Substitutions in a nanobody against A-kinase anchor protein 6-like

The target is A-kinase anchor protein 6-like from Neognathae, possibly a single domain of it: EFVSKLDELIHWLNEAMETTENWTPPKAETDSLKLYLETHLSFKLNVDSHCALKEAVVEEGRQLLELIVSQKSGLKDMLQMIASQWKELQRQIKRQHSWILRALDIIKAEILATDVSAEDEEGTGSPK

The starting nanobody, numbered sequentially along its chain, is: EVQLVESGGGLVQAGGSLRLSCVASGITLSEDDMAWYRQPPGNERDWVATILDDETEYADSVKGRFTVSRDNAKNTLYLQMNSLEPEDTATYYCWDYDTRIWGQGTLVTVSS

Co-folded model of the target and the binder:
Amino acid sequence: EFVSKLDELIHWLNEAMETTENWTPPKAETDSLKLYLETHLSFKLNVDSHCALKEAVVEEGRQLLELIVSQKSGLKDMLQMIASQWKELQRQIKRQHSWILRALDIIKAEILATDVSAEDEEGTGSPK
Amino acid sequence: EVQLVESGGGLVQAGGSLRLSCVASGITLSEDDMAWYRQPPGNERDWVATILDDETEYADSVKGRFTVSRDNAKNTLYLQMNSLEPEDTATYYCWDYDTRIWGQGTLVTVSS
């Protein structure tokens, strides 16, 4: 049912957006960054898993708006809000990914500066 | 089909400047999030910079010297590289977050 899907999506989307509000850049320390990355990937997979639900709600909502005689401004506003929040959620995930890349860059520079043995050549066995 | 083509590489003396271009086809750059990477000879591909809508992030080794920008009319991503150092010698690639497509790369060589 459309209403059930809509409620599920909005509830999940609100929780996802709240989660991103607490995000801060990771420490450039190997063990901390590994955990941060695992959390990042888990969250990204969860968001990706809701893409079908979001697309279904948006398409079914659009079809419902076409069937009604008068405009339901509430539904229209809600669908616009969903689209906006979904886009912002994707932006926050990419931003977190960029923070991880910067932290990795710092770690690589620190490893090179300490002259830690690189018997397997620099770059072999990348920490990614 | 999506294609990214880098250009603008070449040989430059330390302290010099170059501007790299990444021309996209099959996507509209103004709506996509992009990154620059580089691969020094014999090494792994390293992250250089990311552009997300109105935000940019840079690797510490290039911050203040490199600037990412785009020209929506030409569907082109730019990397302005100033105060180049021999350590900047690498093949430079652009990368699209959504399609995960790499360009073919453009070689930058910085002589001391």
């Amino acid at each position: 049912e459309f209403v059930s899907k809509l409620d599920e999506l909005i509830h999940w989307l609100n929780e996802a957006m709240e989660t991103t509000e607490n995000w801060t850049p990771p420490k450039a320390e190997t063990d901390s960054l590994k955990l941060y990355l695992e959390t990042h990937l888990s969250f990204k997979l969860n968001v990706d898993s809701h893409c079908a639900l979001k697309e279904a709600v948006v398409e079914e909502g659009r079809q419902l708006l076409e069937l009604i005689v008068s405009q339901k401004s509430g539904l229209k506003d809600m669908l616009q809000m969903i689209a906006s929040q979904w886009k912002e959620l994707q932006r926050q995930i990419k931003r977190q990914h960029s923070w991880i890349l910067r932290a990795l860059d710092i770690i690589k520079a620190e490893i090179l500066a300490t002259d830690v043995s690189a018997e397997d050549e620099e770059g072999t066995g990348s920490p990614k | 089909e999506v294609q990214l083509v880098e250009s603008g590489g070449g040989l430059v003396q330390a302290g010099g400047s170059l501007r790299l271009s990444c021309v996209a086809s099959g996507i509209t750059l103004s709506e996509d999030d992009m990154a620059w990477y580089r691969q020094p000879p014999g090494n792994e591909r390293d992250w250089v910079a990311t552009i997300l809508d109105d935000e940019t992030e840079y690797a510490d080794s290039v911050k203040g010297r490199f600037t990412v920008s785009r020209d929506n009319a030409k569907n082109t991503l730019y990397l302005q590289m100033n105060s180049l150092e021999p350590e900047d010698t690498a093949t430079y690639y652009c990368w699209d977050y959504d399609t995960r497509i790499w360009g073919q790369g453009t070689l930058v060589t910085v002589s001391s």

All structures and outcomes described here are computed predictions, and none has been measured.

(1) The first substitution is Y97W, in CDR3 of the binder. Y97 lies against target K94 and H97 and forms a hydrogen bond with the histidine. The Y97W mutant is predicted to bind the target more avidly than the starting design and becomes the running best. Tryptophan gives up the hydrogen bond but keeps the packing and extends it to target L101. The larger ring probably gains by covering more nonpolar surface on the helix.

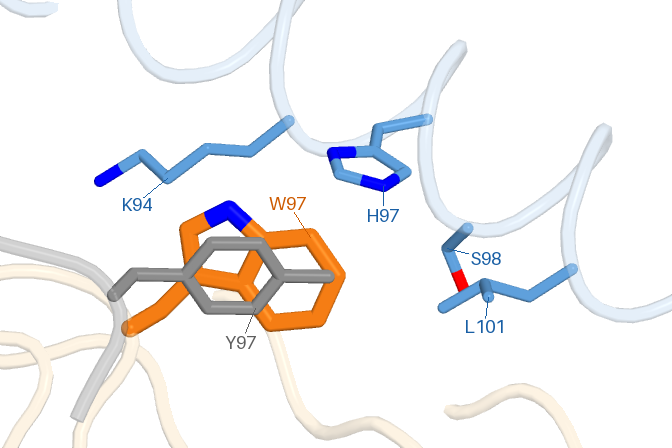
Y97W with target K94, H97, S98 and L101, showing the old side chain in gray, the new one in orange and target residues in blue. The close-ups each come from a single predicted structure, whose polar contacts are dashed; a bond that most other predictions lack is treated as absent in the text.

(2) D98L changes the next CDR3 residue, an aspartate that forms a salt bridge with target K94. It would seem from the model that D98L leaves affinity far lower, and it is dropped. No reliable binding pose emerges. Leucine cannot pair with the lysine's positive charge, so loss of the salt bridge is a likely cause.

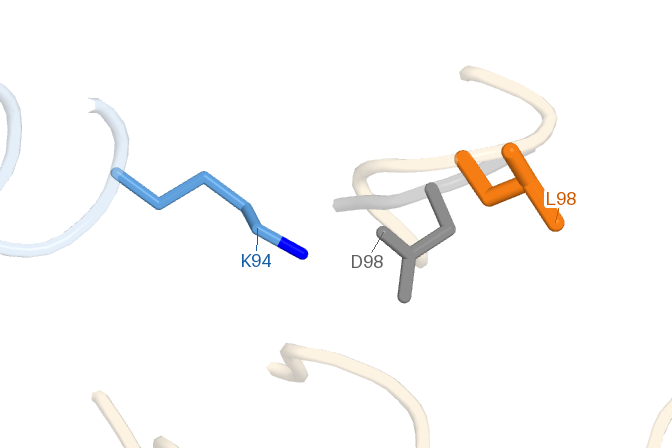
D98L laid onto the earlier design's pose, with target K94.

(3) L52E is in CDR2, where the leucine rests against target K94 and R95. In simulations of the complex, this variant binds far less favorably than the running best, and it is set aside. Its position on the target is uncertain. An acid might seem suited to these basic neighbors, but lysine and arginine also have long hydrocarbon stems, and leucine probably serves to cover them.

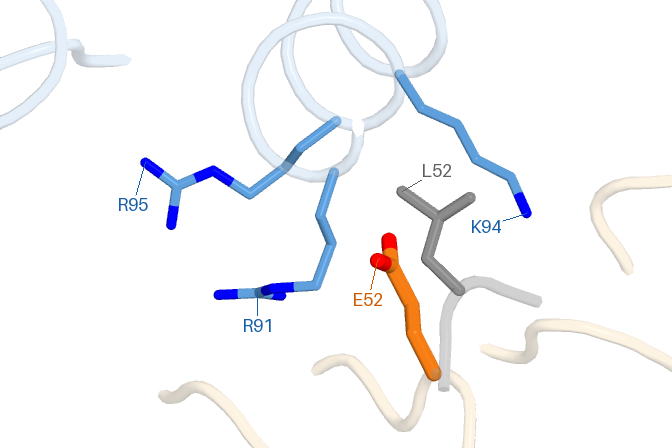
L52E with target R91, K94 and R95.

(4) A59F enlarges a CDR2 alanine that only grazes target D105. The predicted effect on binding is strongly unfavorable, and A59 stays. The model finds no convincing arrangement of the complex. A phenyl ring may be too large for this spot, although there are no contacts to confirm it.

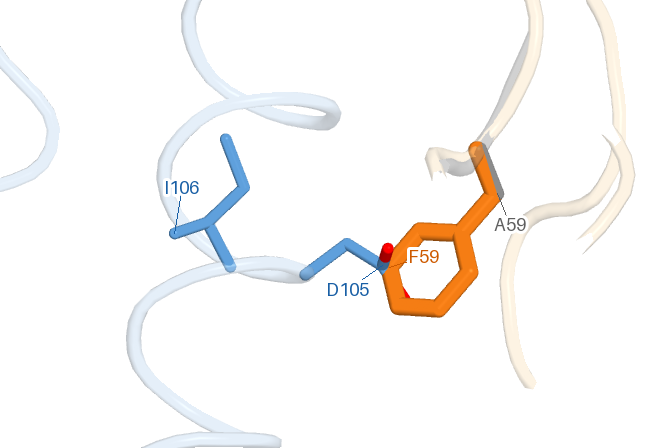
A59F laid onto the earlier design's pose, with target D105 and I106.

(5) L52Y puts an aromatic ring in place of the binder leucine that covers target K94 and R95. The mutant is expected to bind much less avidly than the running best and is discarded. It has no dependable pose. Tyrosine offers ample nonpolar surface, so the result suggests that size and shape also matter here.

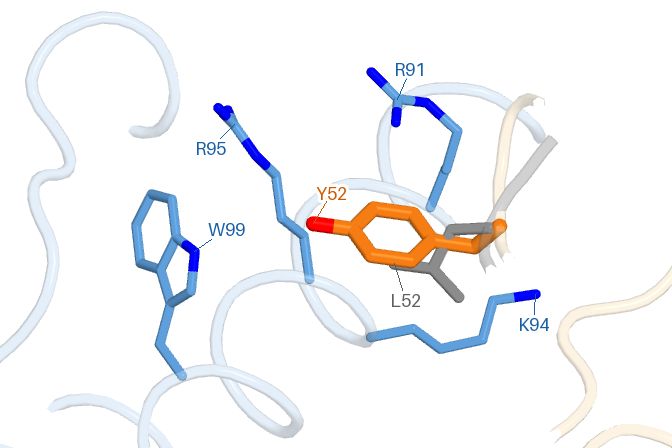
L52Y laid onto the earlier design's pose, with target R91, K94, R95 and W99.

(6) L52Q replaces the same leucine, against target K94 and R95, with a neutral polar side chain. Computed affinity appears far lower, and the leucine is retained. The variant cannot be placed with confidence. Because glutamine is uncharged, the result with L52E is unlikely to reflect charge alone; both replacements lack leucine's branched, nonpolar tip.

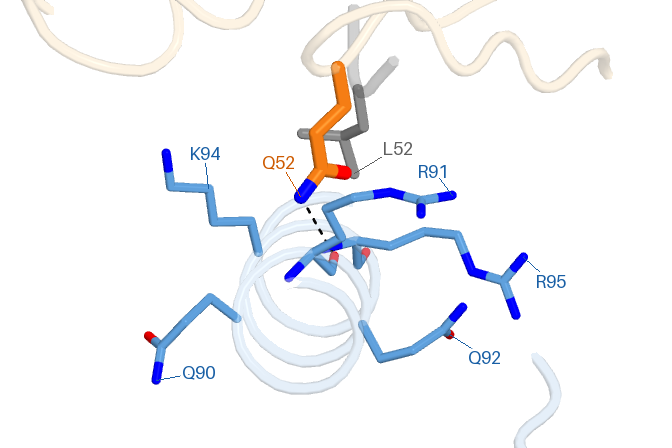
L52Q with target Q90, R91, Q92, K94 and R95.

(7) D98N converts the CDR3 aspartate paired with target K94 into its amide. In the simulated complex, the variant binds far less favorably than the running best, so D98 remains. Again there is no trustworthy pose. Asparagine preserves the size and much of the polarity of aspartate, which, together with D98L, points to the negative charge as the important property.

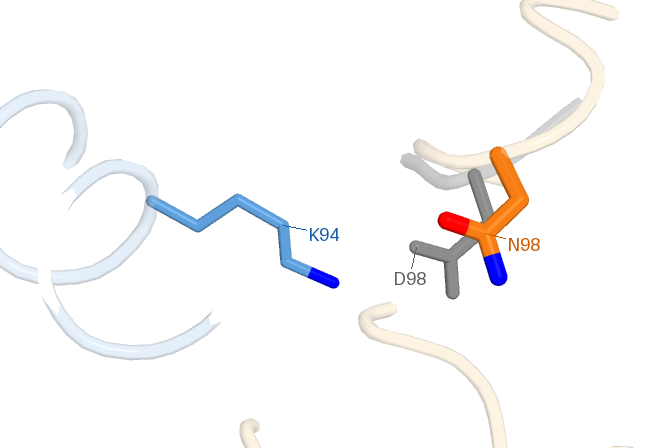
D98N laid onto the earlier design's pose, with target K94.

(8) D33L is in CDR1, where the aspartate both packs against target K94 and forms a salt bridge with it. The predicted effect is strongly favorable, and the design carrying Y97W and D33L becomes the running best. L33 lies against target K94 and H97. Nearby, binder E31 gains packing and a salt bridge with target K87, plus a backbone hydrogen bond to target K94. Binder T50 stops packing against target S98, and binder W97 leaves target L101. Nonpolar cover for the lysine stem and histidine ring seems to be worth more than the lost ion pair, perhaps because binder D98 still balances the lysine's charge.

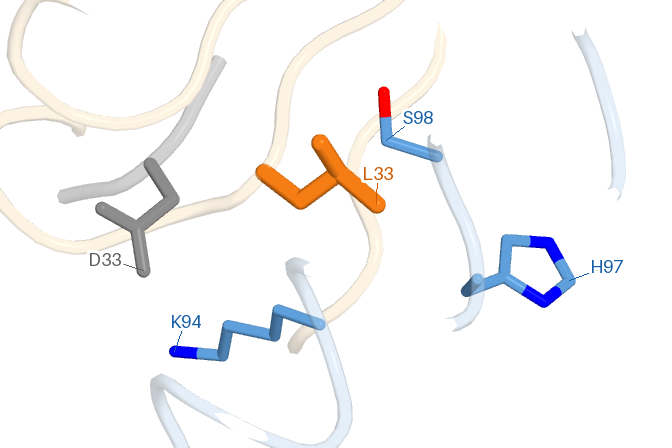
D33L with target K94, H97 and S98.

(9) L33E puts a longer acid at this CDR1 position, replacing the leucine that contacts target K94 and H97. The mutant should, by prediction, bind much less avidly than the running best, and it is not kept. E33 touches both residues and even hydrogen bonds to the histidine. However, the hydrogen bonds from the binder's E31 backbone to target K94 and from binder T50 to target S98 disappear, as does packing of binder W97 on target I93. As with the original aspartate, partly burying a carboxylate here may cost more than its polar contacts repay.

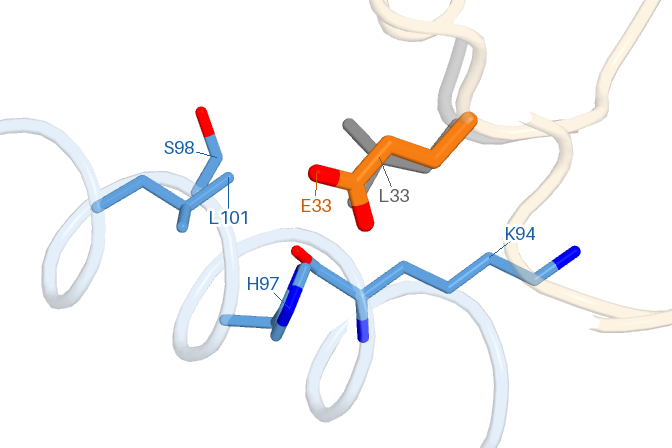
L33E with target K94, H97, S98 and L101.

(10) T99N alters a CDR3 threonine that has no persistent contact with the target. Modelled affinity seems to stay about where it was, and the substitution is not carried forward. N99 does not engage the target either. Binder W97 gains a hydrogen bond to target H97 but loses its packing on target I93, while binder D98 now packs against target K94. These shifts presumably cancel or matter little.

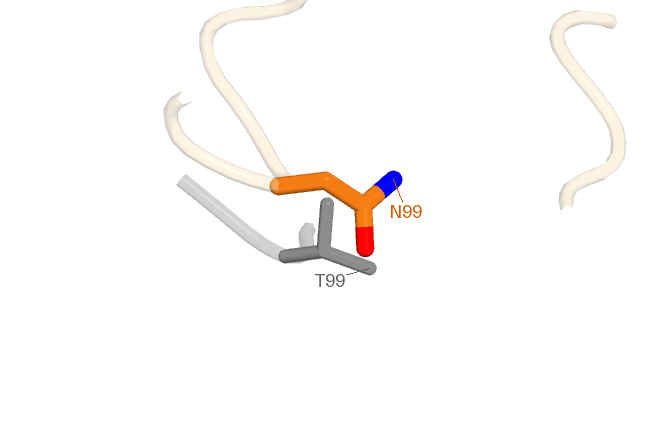
T99N, with no target residue close enough to be drawn.

(11) R100H replaces a CDR3 arginine whose positive charge sits near that of target K44. In simulations, the variant binds about as favorably as the running best, which stays unchanged. H100 makes no lasting contact. Removing the like-charge pairing brings no evident benefit, perhaps because water screens the repulsion.

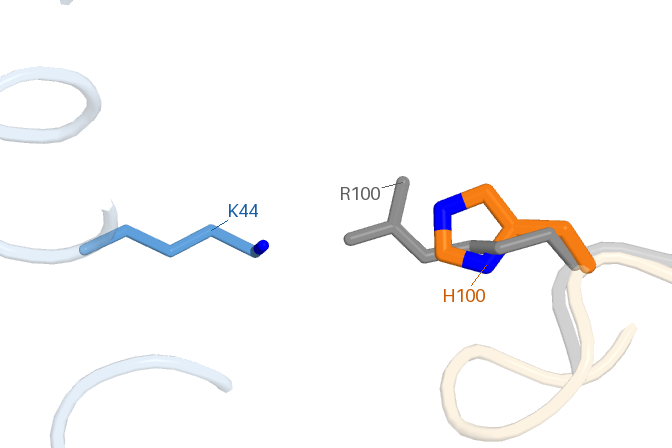
R100H with target K44.

(12) L33I exchanges the binder leucine lying on target K94 and H97 for its isomer. The computed effect is strongly unfavorable, and L33 is retained. I33 keeps the lysine contact but no longer reaches the histidine. Binder D32 gains a salt bridge to target K94, while the hydrogen bonds made by the binder's E31 backbone and T50 are lost. Hydrophobicity alone appears insufficient, since branching next to the backbone may keep the side chain from fitting against target H97.

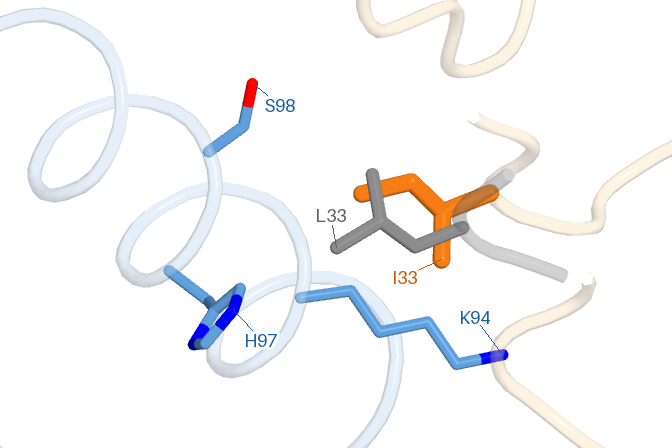
L33I with target K94, H97 and S98.

(13) L33Y places a phenol ring where the binder leucine meets target K94 and H97. The mutant is predicted to bind about as avidly as the running best and is not adopted. Y33 packs against target K94, H97 and S98, with hydrogen bonds to the histidine and the serine backbone. Binder T50, L52 and W95 gain packing on target S98, R91 and H97, respectively. Binder E31 loses its packing on target K87 and its backbone bond to target K94, which may offset the gains. What tyrosine shares with leucine, and what probably counts, is an uncharged side chain that reaches target H97.

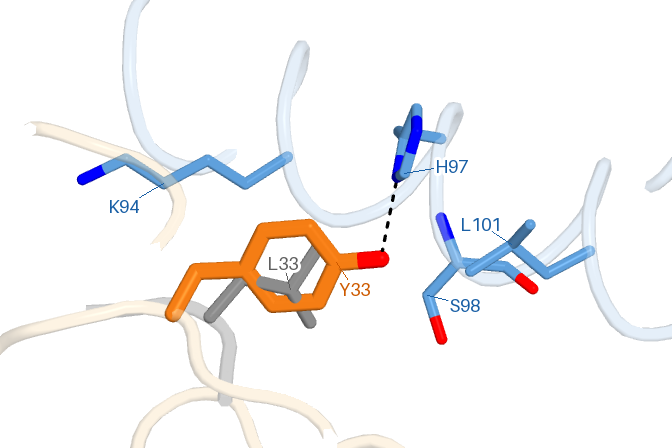
L33Y with target K94, H97, S98 and L101.

(14) L52Q is now made in the design carrying L33, where binder L52 still rests on target K94 and R95. The model indicates that it leaves affinity lower, and it is dropped. Q52 packs against target R91 and K94 and hydrogen bonds to the R91 backbone, but leaves target R95. Binder D32 gains a salt bridge to target K94 and binder T50 packs on target S98, while binder E31 loses its backbone bond. The penalty is milder than in variant 6, possibly because L33 steadies the complex, yet the new polar contacts do not seem to replace leucine's fit.

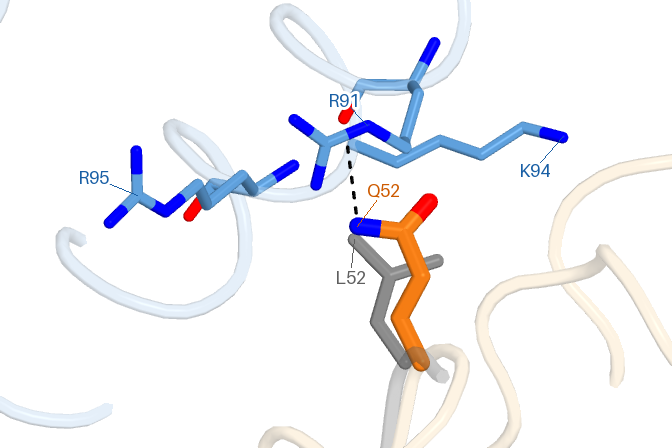
L52Q with target R91, K94 and R95.

(15) D53E lengthens a CDR2 aspartate that forms a salt bridge with target R91. In the simulated complex, the variant binds roughly as favorably as the running best, and D53 stays. E53 only brushes the arginine, so this salt bridge probably contributes little.

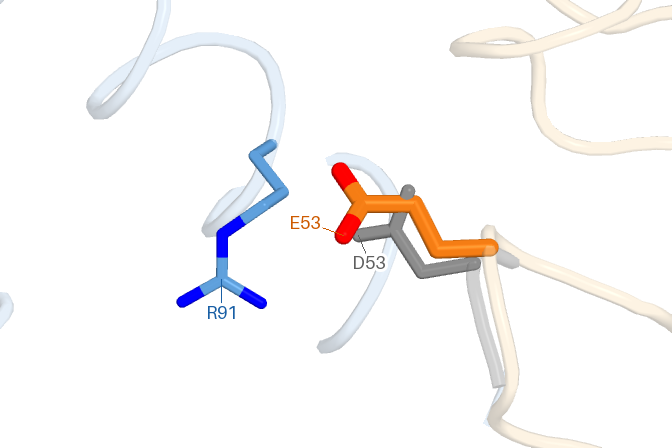
D53E with target R91.

(16) L52W introduces the largest aromatic side chain at the binder position that covers target K94 and R95. The predicted effect is strongly unfavorable, and it is discarded. W52 packs against target R95 and S98 but leaves K94. Binder L33 loses target H97, binder E55 loses its salt bridge to target R95, and binder E31 loses its backbone bond. A new salt bridge from binder D32 to target K94 and packing of binder D53 on target R91 do not compensate. The bulky ring probably pushes neighboring contacts out of place, in keeping with L52Y.

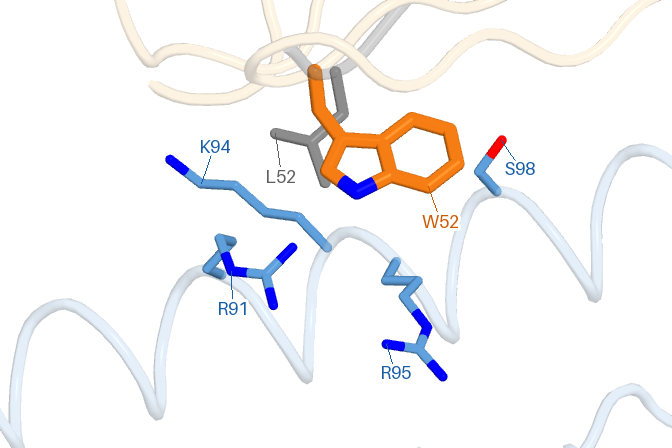
L52W with target R91, K94, R95 and S98.

(17) R100N substitutes a small neutral residue for the binder arginine near target K44. The mutant is expected to bind much as the running best does and is not carried forward. Like histidine, asparagine makes no stable contact here, again suggesting that the repulsion is minor.

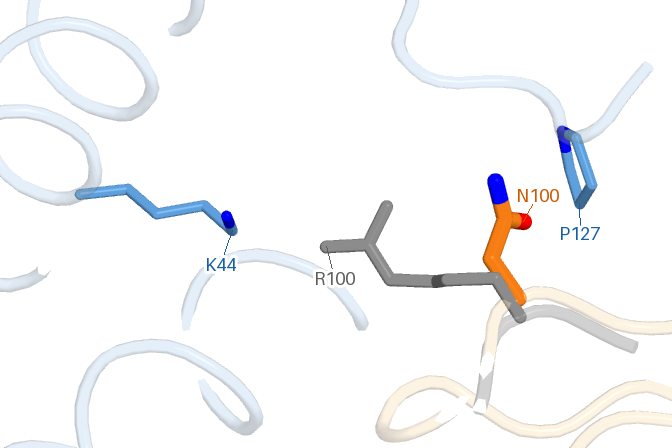
R100N with target K44 and P127.

The best design overall is variant 8, which carries Y97W and D33L. It has a confidently modelled interface and is predicted to bind far better than the starting design.

Its sequence is: EVQLVESGGGLVQAGGSLRLSCVASGITLSEDLMAWYRQPPGNERDWVATILDDETEYADSVKGRFTVSRDNAKNTLYLQMNSLEPEDTATYYCWDWDTRIWGQGTLVTVSS

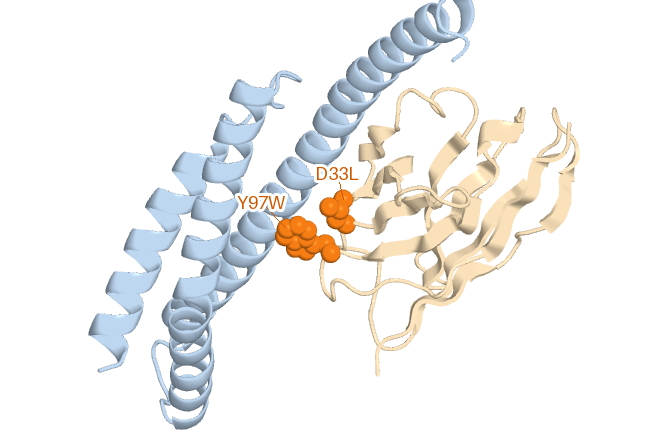
The whole final complex, with the target in pale blue, the binder in pale orange and side chains that differ from the start as orange spheres.

The predictions favor a binder that covers the helical surface around target K94 and H97 with well-fitting nonpolar side chains while keeping an acid paired with the lysine. On the binder, position 33 favors leucine or tyrosine, and position 52 favors leucine against target K94 and R95. Position 97 favors tryptophan over tyrosine, finally lying against target K44, I93, K94 and H97, and position 98 favors its charged aspartate.

Around this core, binder W47 packs against target L101, R102 and D105, and binder T50 hydrogen bonds to target S98. Binder E31 pairs with target K87, E55 with R95, E57 and D60 with R102, and D46 with K108. These binder residues are not varied, so their individual value is unknown. The substitutions tried at binder positions 53, 99 and 100 make little difference.

The predictions argue against acids or isoleucine at binder position 33, polar or aromatic replacements at 52, phenylalanine at 59 and loss of the charge at 98. Although this face of the target is rich in basic residues, its modelled preference is for acids only at certain positions, with close nonpolar packing between them.